Engineer: The target is a metal-dependent transcriptional regulator from Tissierellia bacterium.

Target sequence: MKLYESAEDYLETILMLSEELEQVRSVDVANKMSFSKASVSVAMKKLREQNLVEFDSDGGIHLLPKGREIAERVYQKHMAIARFLRQIGVDPVTATQEACKIEHDISEDTFLKLIAHSQAIEEMKNS

Starting nanobody, with both chains numbered sequentially: EVQLQESGGGLVQAGGSLRLSCAASGRPISKYVAGWFRQAPGKEREFVAEIFRFGTLTYYADSVKGRFTISRDNAKNTVYLQMNSLKPEDTAVYYCAAKDETSSGFDYWGQGTQVTVSS

In silico complex, binder last:
Amino acid sequence: MKLYESAEDYLETILMLSEELEQVRSVDVANKMSFSKASVSVAMKKLREQNLVEFDSDGGIHLLPKGREIAERVYQKHMAIARFLRQIGVDPVTATQEACKIEHDISEDTFLKLIAHSQAIEEMKNS
Amino acid sequence: EVQLQESGGGLVQAGGSLRLSCAASGRPISKYVAGWFRQAPGKEREFVAEIFRFGTLTYYADSVKGRFTISRDNAKNTVYLQMNSLKPEDTAVYYCAAKDETSSGFDYWGQGTQVTVSS
Repeated sequence: MKLYESAEDYLETILMLSEELEQVRSVDVANKMSFSKASVSVAMKKLREQNLVEFDSDGGIHLLPKGREIAERVYQKHMAIARFLRQIGVDPVTATQEACKIEHDISEDTFLKLIAHSQAIEEMKNS
Repeated sequence: EVQLQESGGGLVQAGGSLRLSCAASGRPISKYVAGWFRQAPGKEREFVAEIFRFGTLTYYADSVKGRFTISRDNAKNTVYLQMNSLKPEDTAVYYCAAKDETSSGFDYWGQGTQVTVSS
């Protein structure tokens, strides 16, 4: 479902920005994702209604516990798929971008099989 | 540069349990993928377990799956390896390792801790 995938990308972006910025604001999300102010505003409203984020009095965005859980899970799935793509020769920038698209379109079972194969490759390199 | 120090090794009877700890310093372990490796005398170093930055994804070698559990406590800057149902073939020097998420291999290593499992 595209709505769930979009929400996951916003949550992941908020997580990543919070590692770089003392305060994460809607403008930071818009700049990072290259989205319009209007699109980000709609997305933030939906995330608030779902109790995934909150805004403080200064406009700072904070992940609520459920939102953080989702963000962390999605981030790690994307990084695992990106690792596999790099292992098969995709350049790092493309690997990161396409990992997100792949994660959105594959089942959990396919994901688990993909990362098991990726791990076998890593073991050959680290042995 | 992140620096890693293992502890918790020792002598244990077969069937027993042991918990290894890996303390990080210099940089937060939360920035790295972490793992455990082991090396028995006369053998090549082998992969044991790996854990991603937030702890929701882990990998295990087939030989330890179901017996060993890797975990991390980023607030304590520490990675753990819980080893249950130990066997004599688990005897080795165990190494904690870390890498950047985009690195192809583990670049940071501890000095190792000896685990000896007696029959």

Analyst: Every structure here is predicted, and every binding outcome is inferred from those structures rather than measured.

Engineer: If we swap in G55A+L57F+Y59G, does the binder hold onto the target any differently?

Analyst: Yes, it is predicted to lose hold badly. In the starting CDR2 loop, Gly55 makes a backbone hydrogen bond to target Gln76, Leu57 rests against target Gln76 and Phe111, and Tyr59 covers target Ile115 and Gln119. The variant has no reliable placement. Crowding near Gln76 or losing the tyrosine ring could be responsible.

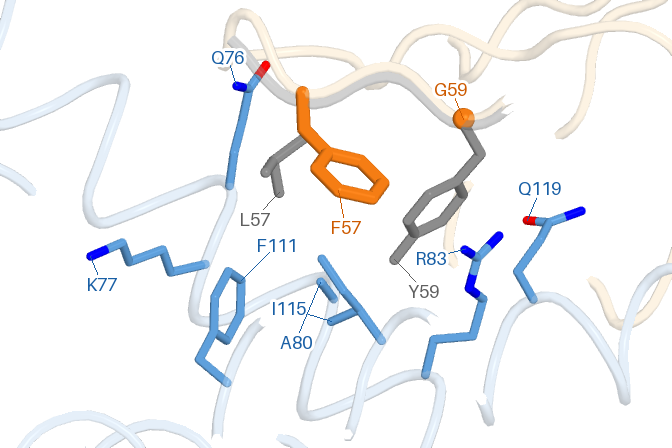
L57F+Y59G laid onto the earlier pose near target Gln76, Phe111 and Ile115, with old side chains gray, new ones orange and target residues blue. Each close-up shows one of several predicted models, with close polar atoms joined by dashes; a bond that most other predictions lack is treated as absent in the text.

Engineer: How would you tag R53L+S104I: better, worse or tie?

Analyst: Worse, by a large predicted margin, with no settled pose. Binder Arg53 forms a salt bridge with target Glu19 and hydrogen bonds with Tyr75 and, through backbone, Gln76. Leucine cannot supply the charge. Ser104 in CDR3 only grazes the target, so the arginine is the likelier loss.

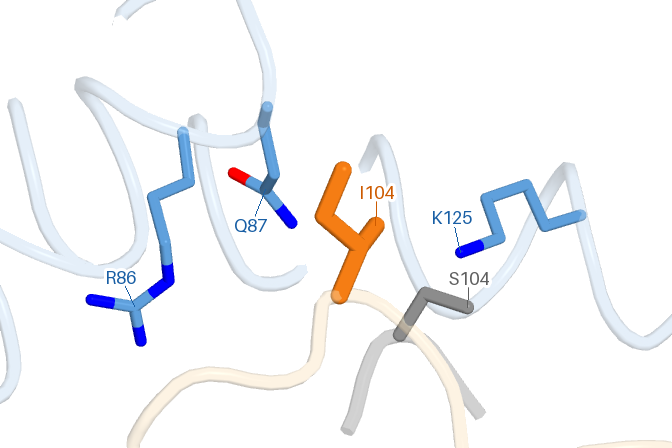
S104I beside target Arg86, Gln87 and Lys125.

Engineer: Is E50D+R53S+F106W a gain or a loss for binding?

Analyst: A heavy predicted loss, leaving the binder's position uncertain. Arg53 goes again, and shortening binder Glu50 may pull its carboxylate away from its salt bridge with target Arg83. Binder Phe106 has little contact to lose.

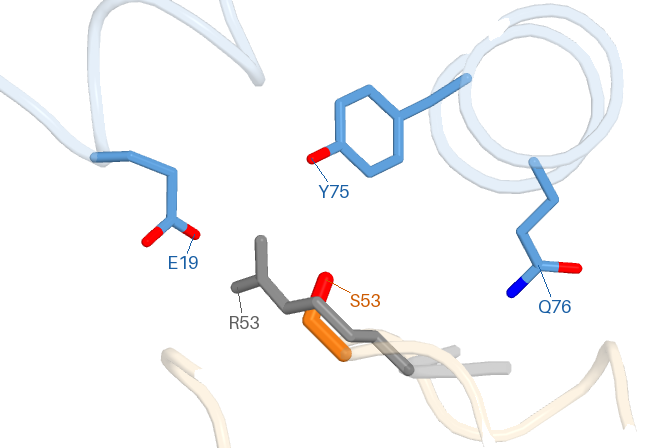
R53S beside target Glu19, Tyr75 and Gln76.

Engineer: Does Y59N+S103A hold on more tightly?

Analyst: The prediction says yes, and it becomes the current lead. Where binder Tyr59 lay against target Ile115 and Gln119, Asn59 keeps the Ile115 contact and hydrogen bonds to its backbone, a job that suits a small amide. Binder Ala103 brushes target Glu122, and Gly105 gains a backbone hydrogen bond to that residue, though binder Phe37 and Phe52 lose some packing. Neither substitution can take sole credit.

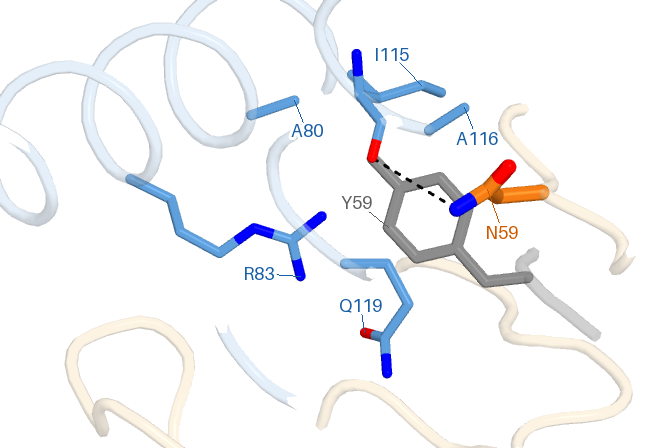
Y59N beside target Ile115, Ala116 and Gln119.

Engineer: What would you anticipate from K31R+T56A+E101V on that lead?

Analyst: A steep predicted decline, with no dependable pose. Binder Lys31 hardly reaches the target, but Thr56 hydrogen bonds to target Gln76, and binder Glu101 hydrogen bonds to target Tyr75, lies against Met79 and makes a backbone bond to Arg86. Alanine and valine lack polar side chains, which may explain the drop.

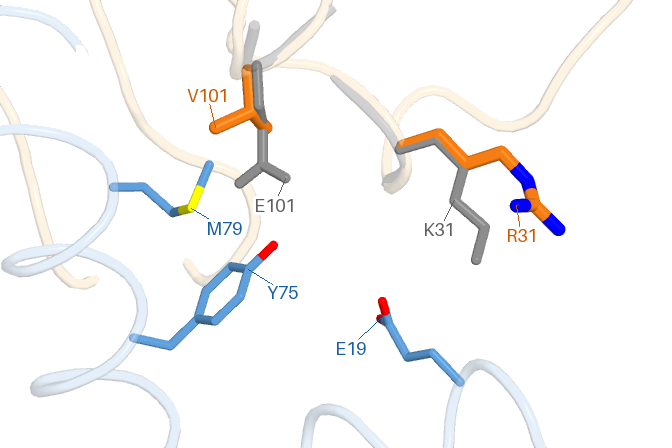
E101V+K31R laid onto the earlier pose near target Glu19, Tyr75 and Met79.

Engineer: Does the binder bind better with R53G+N59K?

Analyst: No, it is computed to be far worse and cannot be placed reliably. Glycine removes the salt bridge to target Glu19, while a long, charged lysine replaces the amide bonded to target Ile115. Either could hurt.

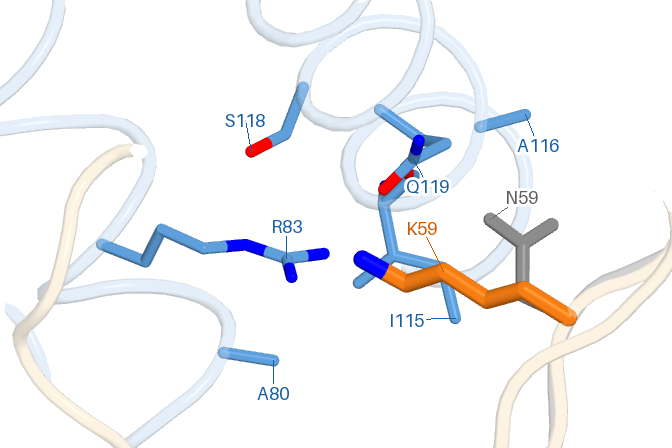
N59K laid onto the earlier pose near target Arg83, Ile115 and Gln119.

Engineer: If we swap in F52I+S104V, does the hold change?

Analyst: Yes, the modelled hold weakens sharply, and no clear pose emerges. Binder Phe52 sits against target Gln76 and Ala80, a helix surface that branched isoleucine may cover less well than a flat ring. Binder Ser104 only skims target Glu122, but valine there could also contribute.

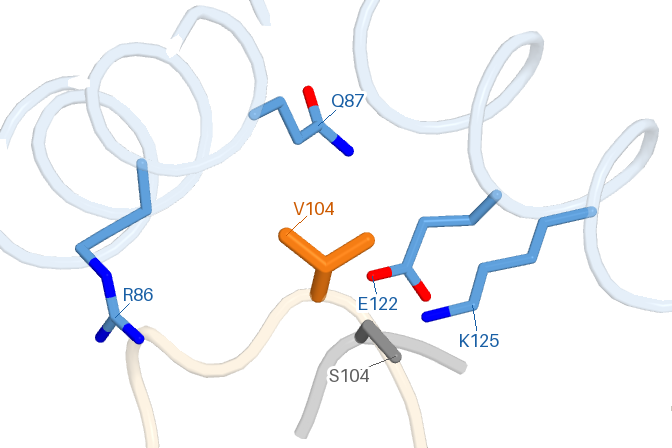
S104V beside target Arg86, Gln87 and Glu122.

Engineer: Better, worse or tie for T56Q+K99F?

Analyst: Much worse in the prediction, with no trustworthy pose. Binder Lys99 sits near the like charge of target Arg83 but forms a salt bridge with target Glu122. Phenylalanine removes both interactions and adds a rigid ring that may not fit. Glutamine may also be too long to reproduce Thr56's bond to target Gln76.

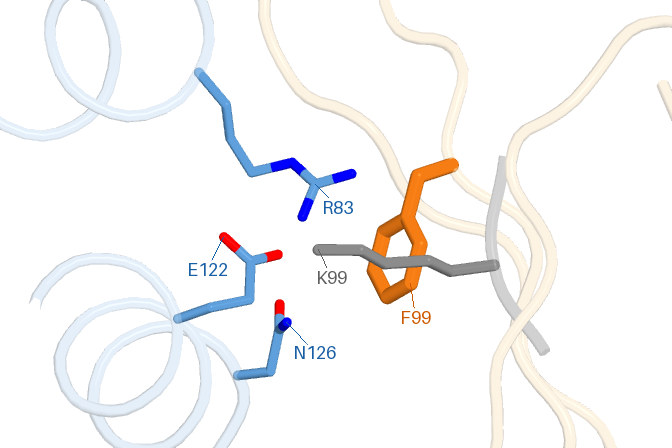
K99F beside target Arg83, Glu122 and Asn126.

Engineer: Is T56I+E101A a gain or a loss, in your view?

Analyst: A large predicted loss. The side chains that hydrogen bond to target Gln76 and Tyr75 both become nonpolar, and the binder finds no convincing position. This round alone cannot tell which change matters more.

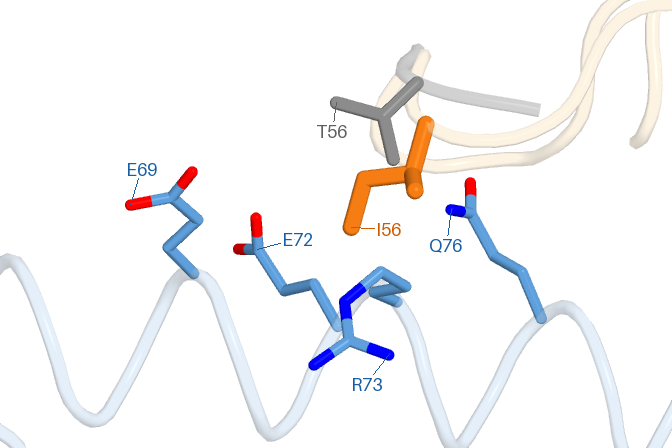
T56I laid onto the earlier pose near target Glu72, Arg73 and Gln76.

Engineer: Does T56I+L57M grip more tightly?

Analyst: Seemingly not; its predicted grip stays similar, so the current lead stands. Binder Ile56 nestles against target Glu72, Arg73 and Gln76, with a backbone hydrogen bond to Gln76. Binder Met57 keeps target Gln76 and Phe111 while trading Ile115 for Ala80. Since isoleucine is tolerated here, E101A looks the likelier cause of the previous drop, unless Met57 is compensating.

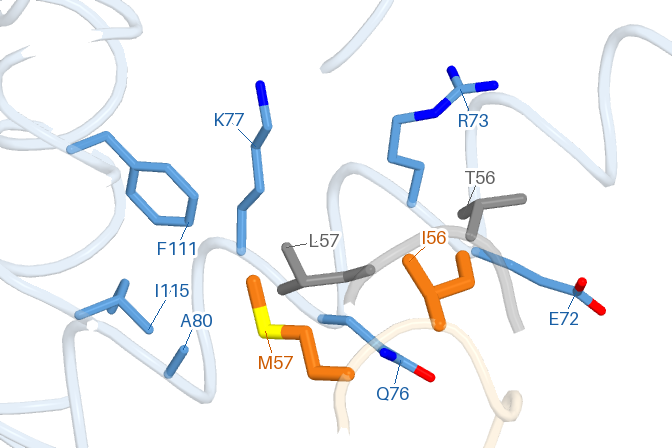
T56I+L57M beside target Glu72, Arg73, Gln76, Ala80 and Phe111.

Engineer: What outcome would you expect from N59M+F106R?

Analyst: Essentially no change in predicted binding, so neither is kept. Binder Met59 lies against target Ile115 and Gln119 without asparagine's hydrogen bond, and Arg106 makes no lasting contact. The pose shifts, and the bonds from binder Glu101 to target Tyr75 and binder Gly105 to target Glu122 disappear. Methionine's packing may offset those losses.

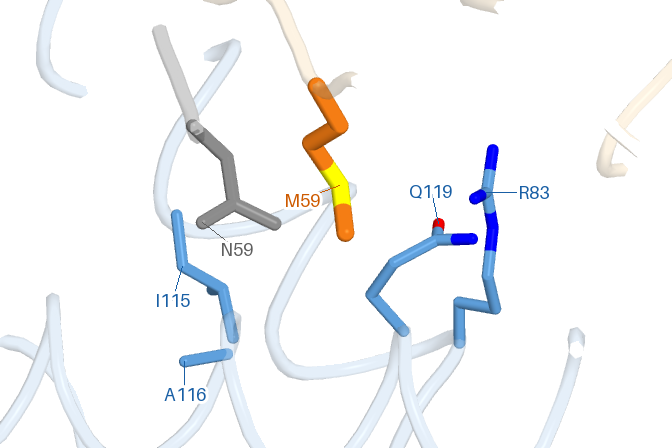
N59M beside target Arg83, Ile115 and Gln119.

Engineer: Is binding better with T56R+S104Y+G105L?

Analyst: No, far worse as modelled, with the pose unresolved. Binder Arg56 would bring a positive charge near target Arg73 in place of threonine's bond to Gln76. Tyrosine and leucine add bulk where binder Gly105 makes its backbone bond to target Glu122, possibly distorting CDR3.

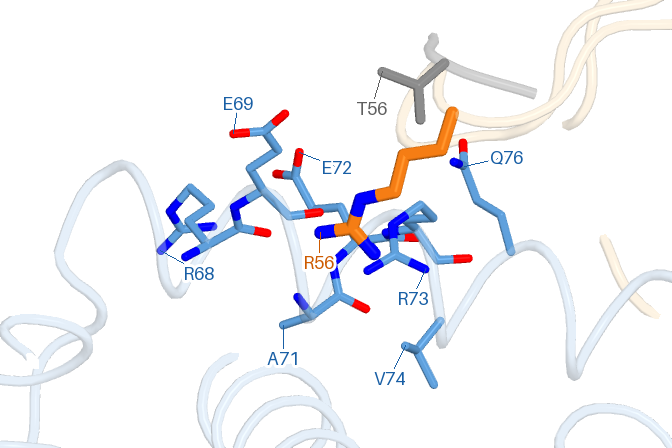
T56R laid onto the earlier pose near target Glu72, Arg73 and Gln76.

Engineer: With R53L+A103Q swapped in, does the binder hold on any differently?

Analyst: Yes, it loses much of its predicted hold and has no definite pose. Binder Ala103 is only at the fringe, by target Glu122. As in the other rounds that remove Arg53, suspicion falls on losing its links to target Glu19 and Tyr75, although none changes it alone.

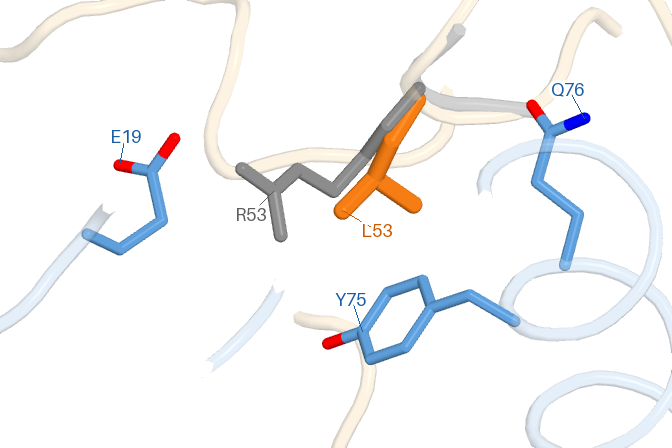
R53L beside target Glu19, Tyr75 and Gln76.

Engineer: Tag N59Q+E101F+T102D as better, worse or tie.

Analyst: Worse, with a large computed drop and no credible placement. Phenylalanine cannot make binder Glu101's hydrogen bond to target Tyr75, and glutamine may overshoot the target Ile115 backbone that Asn59 reaches. Binder Thr102 only brushes target Arg86, so its contacts say little about aspartate there.

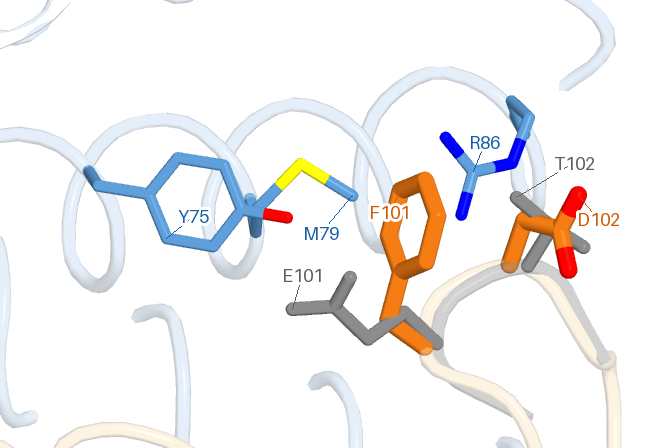
E101F+T102D laid onto the earlier pose near target Tyr75, Met79 and Arg86.

Engineer: Would you call L57I+E101D+S104D a gain or a loss?

Analyst: A predicted gain, and all three enter the current lead. Binder Ile57 keeps target Gln76 and Phe111 but leaves Ile115. Binder Asp101 retains the carboxylate, the hydrogen bond to target Tyr75 and the Met79 contact, while losing the backbone bond to Arg86. Binder Asp104 makes only glancing contact. Backbone hydrogen bonds appear from binder Arg53 to target Gln76 and from binder Thr56 to target Arg73, so CDR2 may be seated better, but the cause is not isolated.

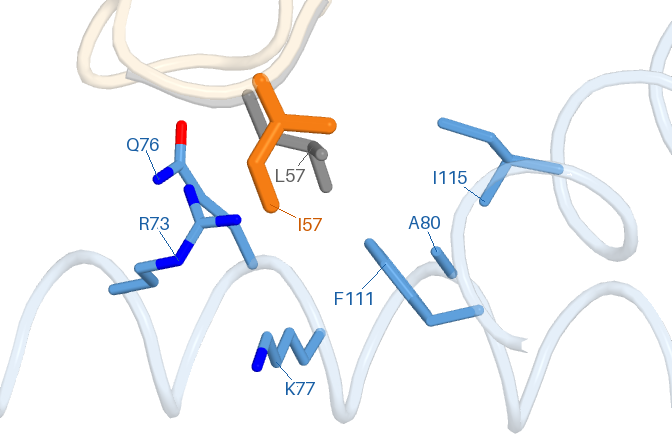
L57I beside target Gln76, Lys77, Phe111 and Ile115.

Engineer: Does F52W+R53K+F54P hold the target more tightly?

Analyst: Seemingly not; its predicted grip loosens greatly, leaving no clear pose. Binder Phe54 lies among target Leu15, Glu72, Tyr75 and Gln76, with a backbone bond to Gln76. Proline removes the aromatic ring and constrains the backbone. Tryptophan may crowd target Gln76 and Ala80, and lysine keeps arginine's charge without its hydrogen-bonding geometry.

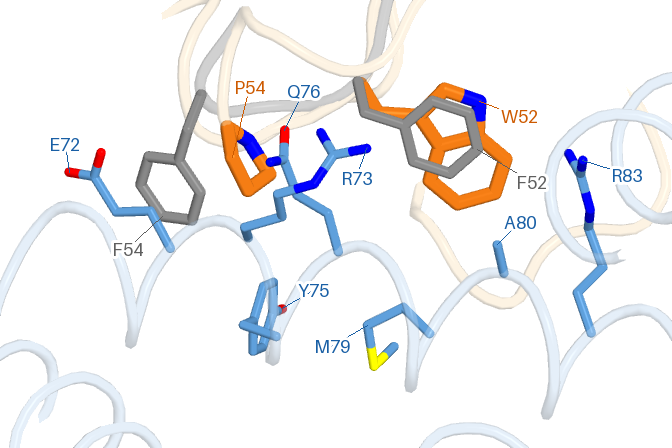
F52W+F54P laid onto the earlier pose near target Glu72, Tyr75, Gln76 and Ala80.

Engineer: What would you anticipate from K99M+D104S?

Analyst: A predicted improvement, and both are carried forward. Binder Met99 gives up lysine's salt bridge with target Glu122 and settles against target Met79 and Arg83. It plausibly relieves repulsion from Arg83, and may bend to fit where the earlier phenylalanine could not. The restored binder Ser104 makes a backbone hydrogen bond to target Gln87, and position 101 regains its backbone bond to target Arg86, so the credit may be shared.

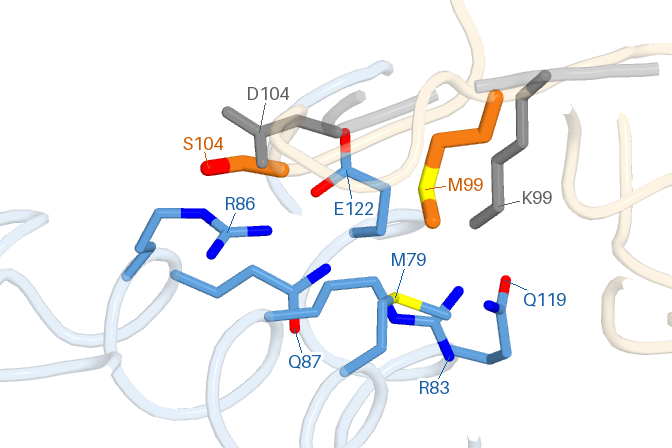
K99M+D104S beside target Met79, Arg83, Gln87 and Glu122.

Engineer: Which design comes out best overall?

Analyst: The one carrying L57I+Y59N+K99M+E101D+S103A. It is predicted to bind far better than the start, with moderate confidence in its interface.

Its sequence: EVQLQESGGGLVQAGGSLRLSCAASGRPISKYVAGWFRQAPGKEREFVAEIFRFGTITNYADSVKGRFTISRDNAKNTVYLQMNSLKPEDTAVYYCAAMDDTASGFDYWGQGTQVTVSS

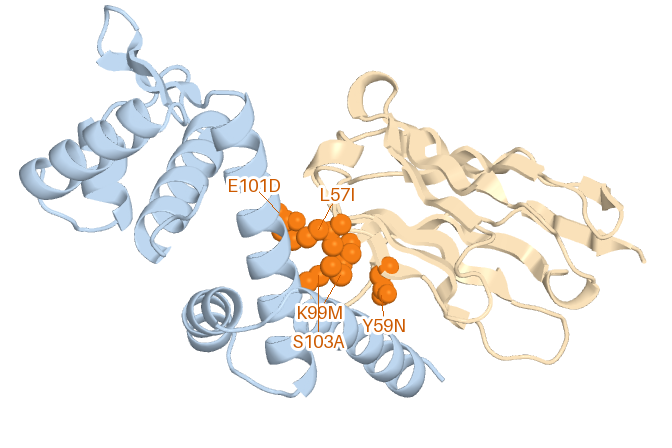
The whole final complex, with the target pale blue, the binder pale orange and side chains that differ from the start as orange spheres.

Engineer: What does this target want from a binder?

Analyst: The predictions favor a CDR2 fitted closely to the target helix around Gln76. That means binder Arg53 for target Glu19 and Tyr75, binder Glu50 for target Arg83, and phenylalanines at binder positions 52 and 54, followed by Gly55. Binder position 56 accepts threonine or isoleucine, and 57 suits a medium-sized hydrophobic side chain against target Phe111. Near target Ile115, binder position 59 does well with asparagine and tolerates methionine.

In CDR3, they favor a flexible, uncharged side chain at 99 against target Met79 and Arg83, and a carboxylate at 101 for target Tyr75. They argue against replacing binder Arg53, making 101 nonpolar, altering the CDR2 phenylalanines, or adding hydrophobic bulk at 104 and 105. Because every round combines substitutions, each of these preferences remains an inference.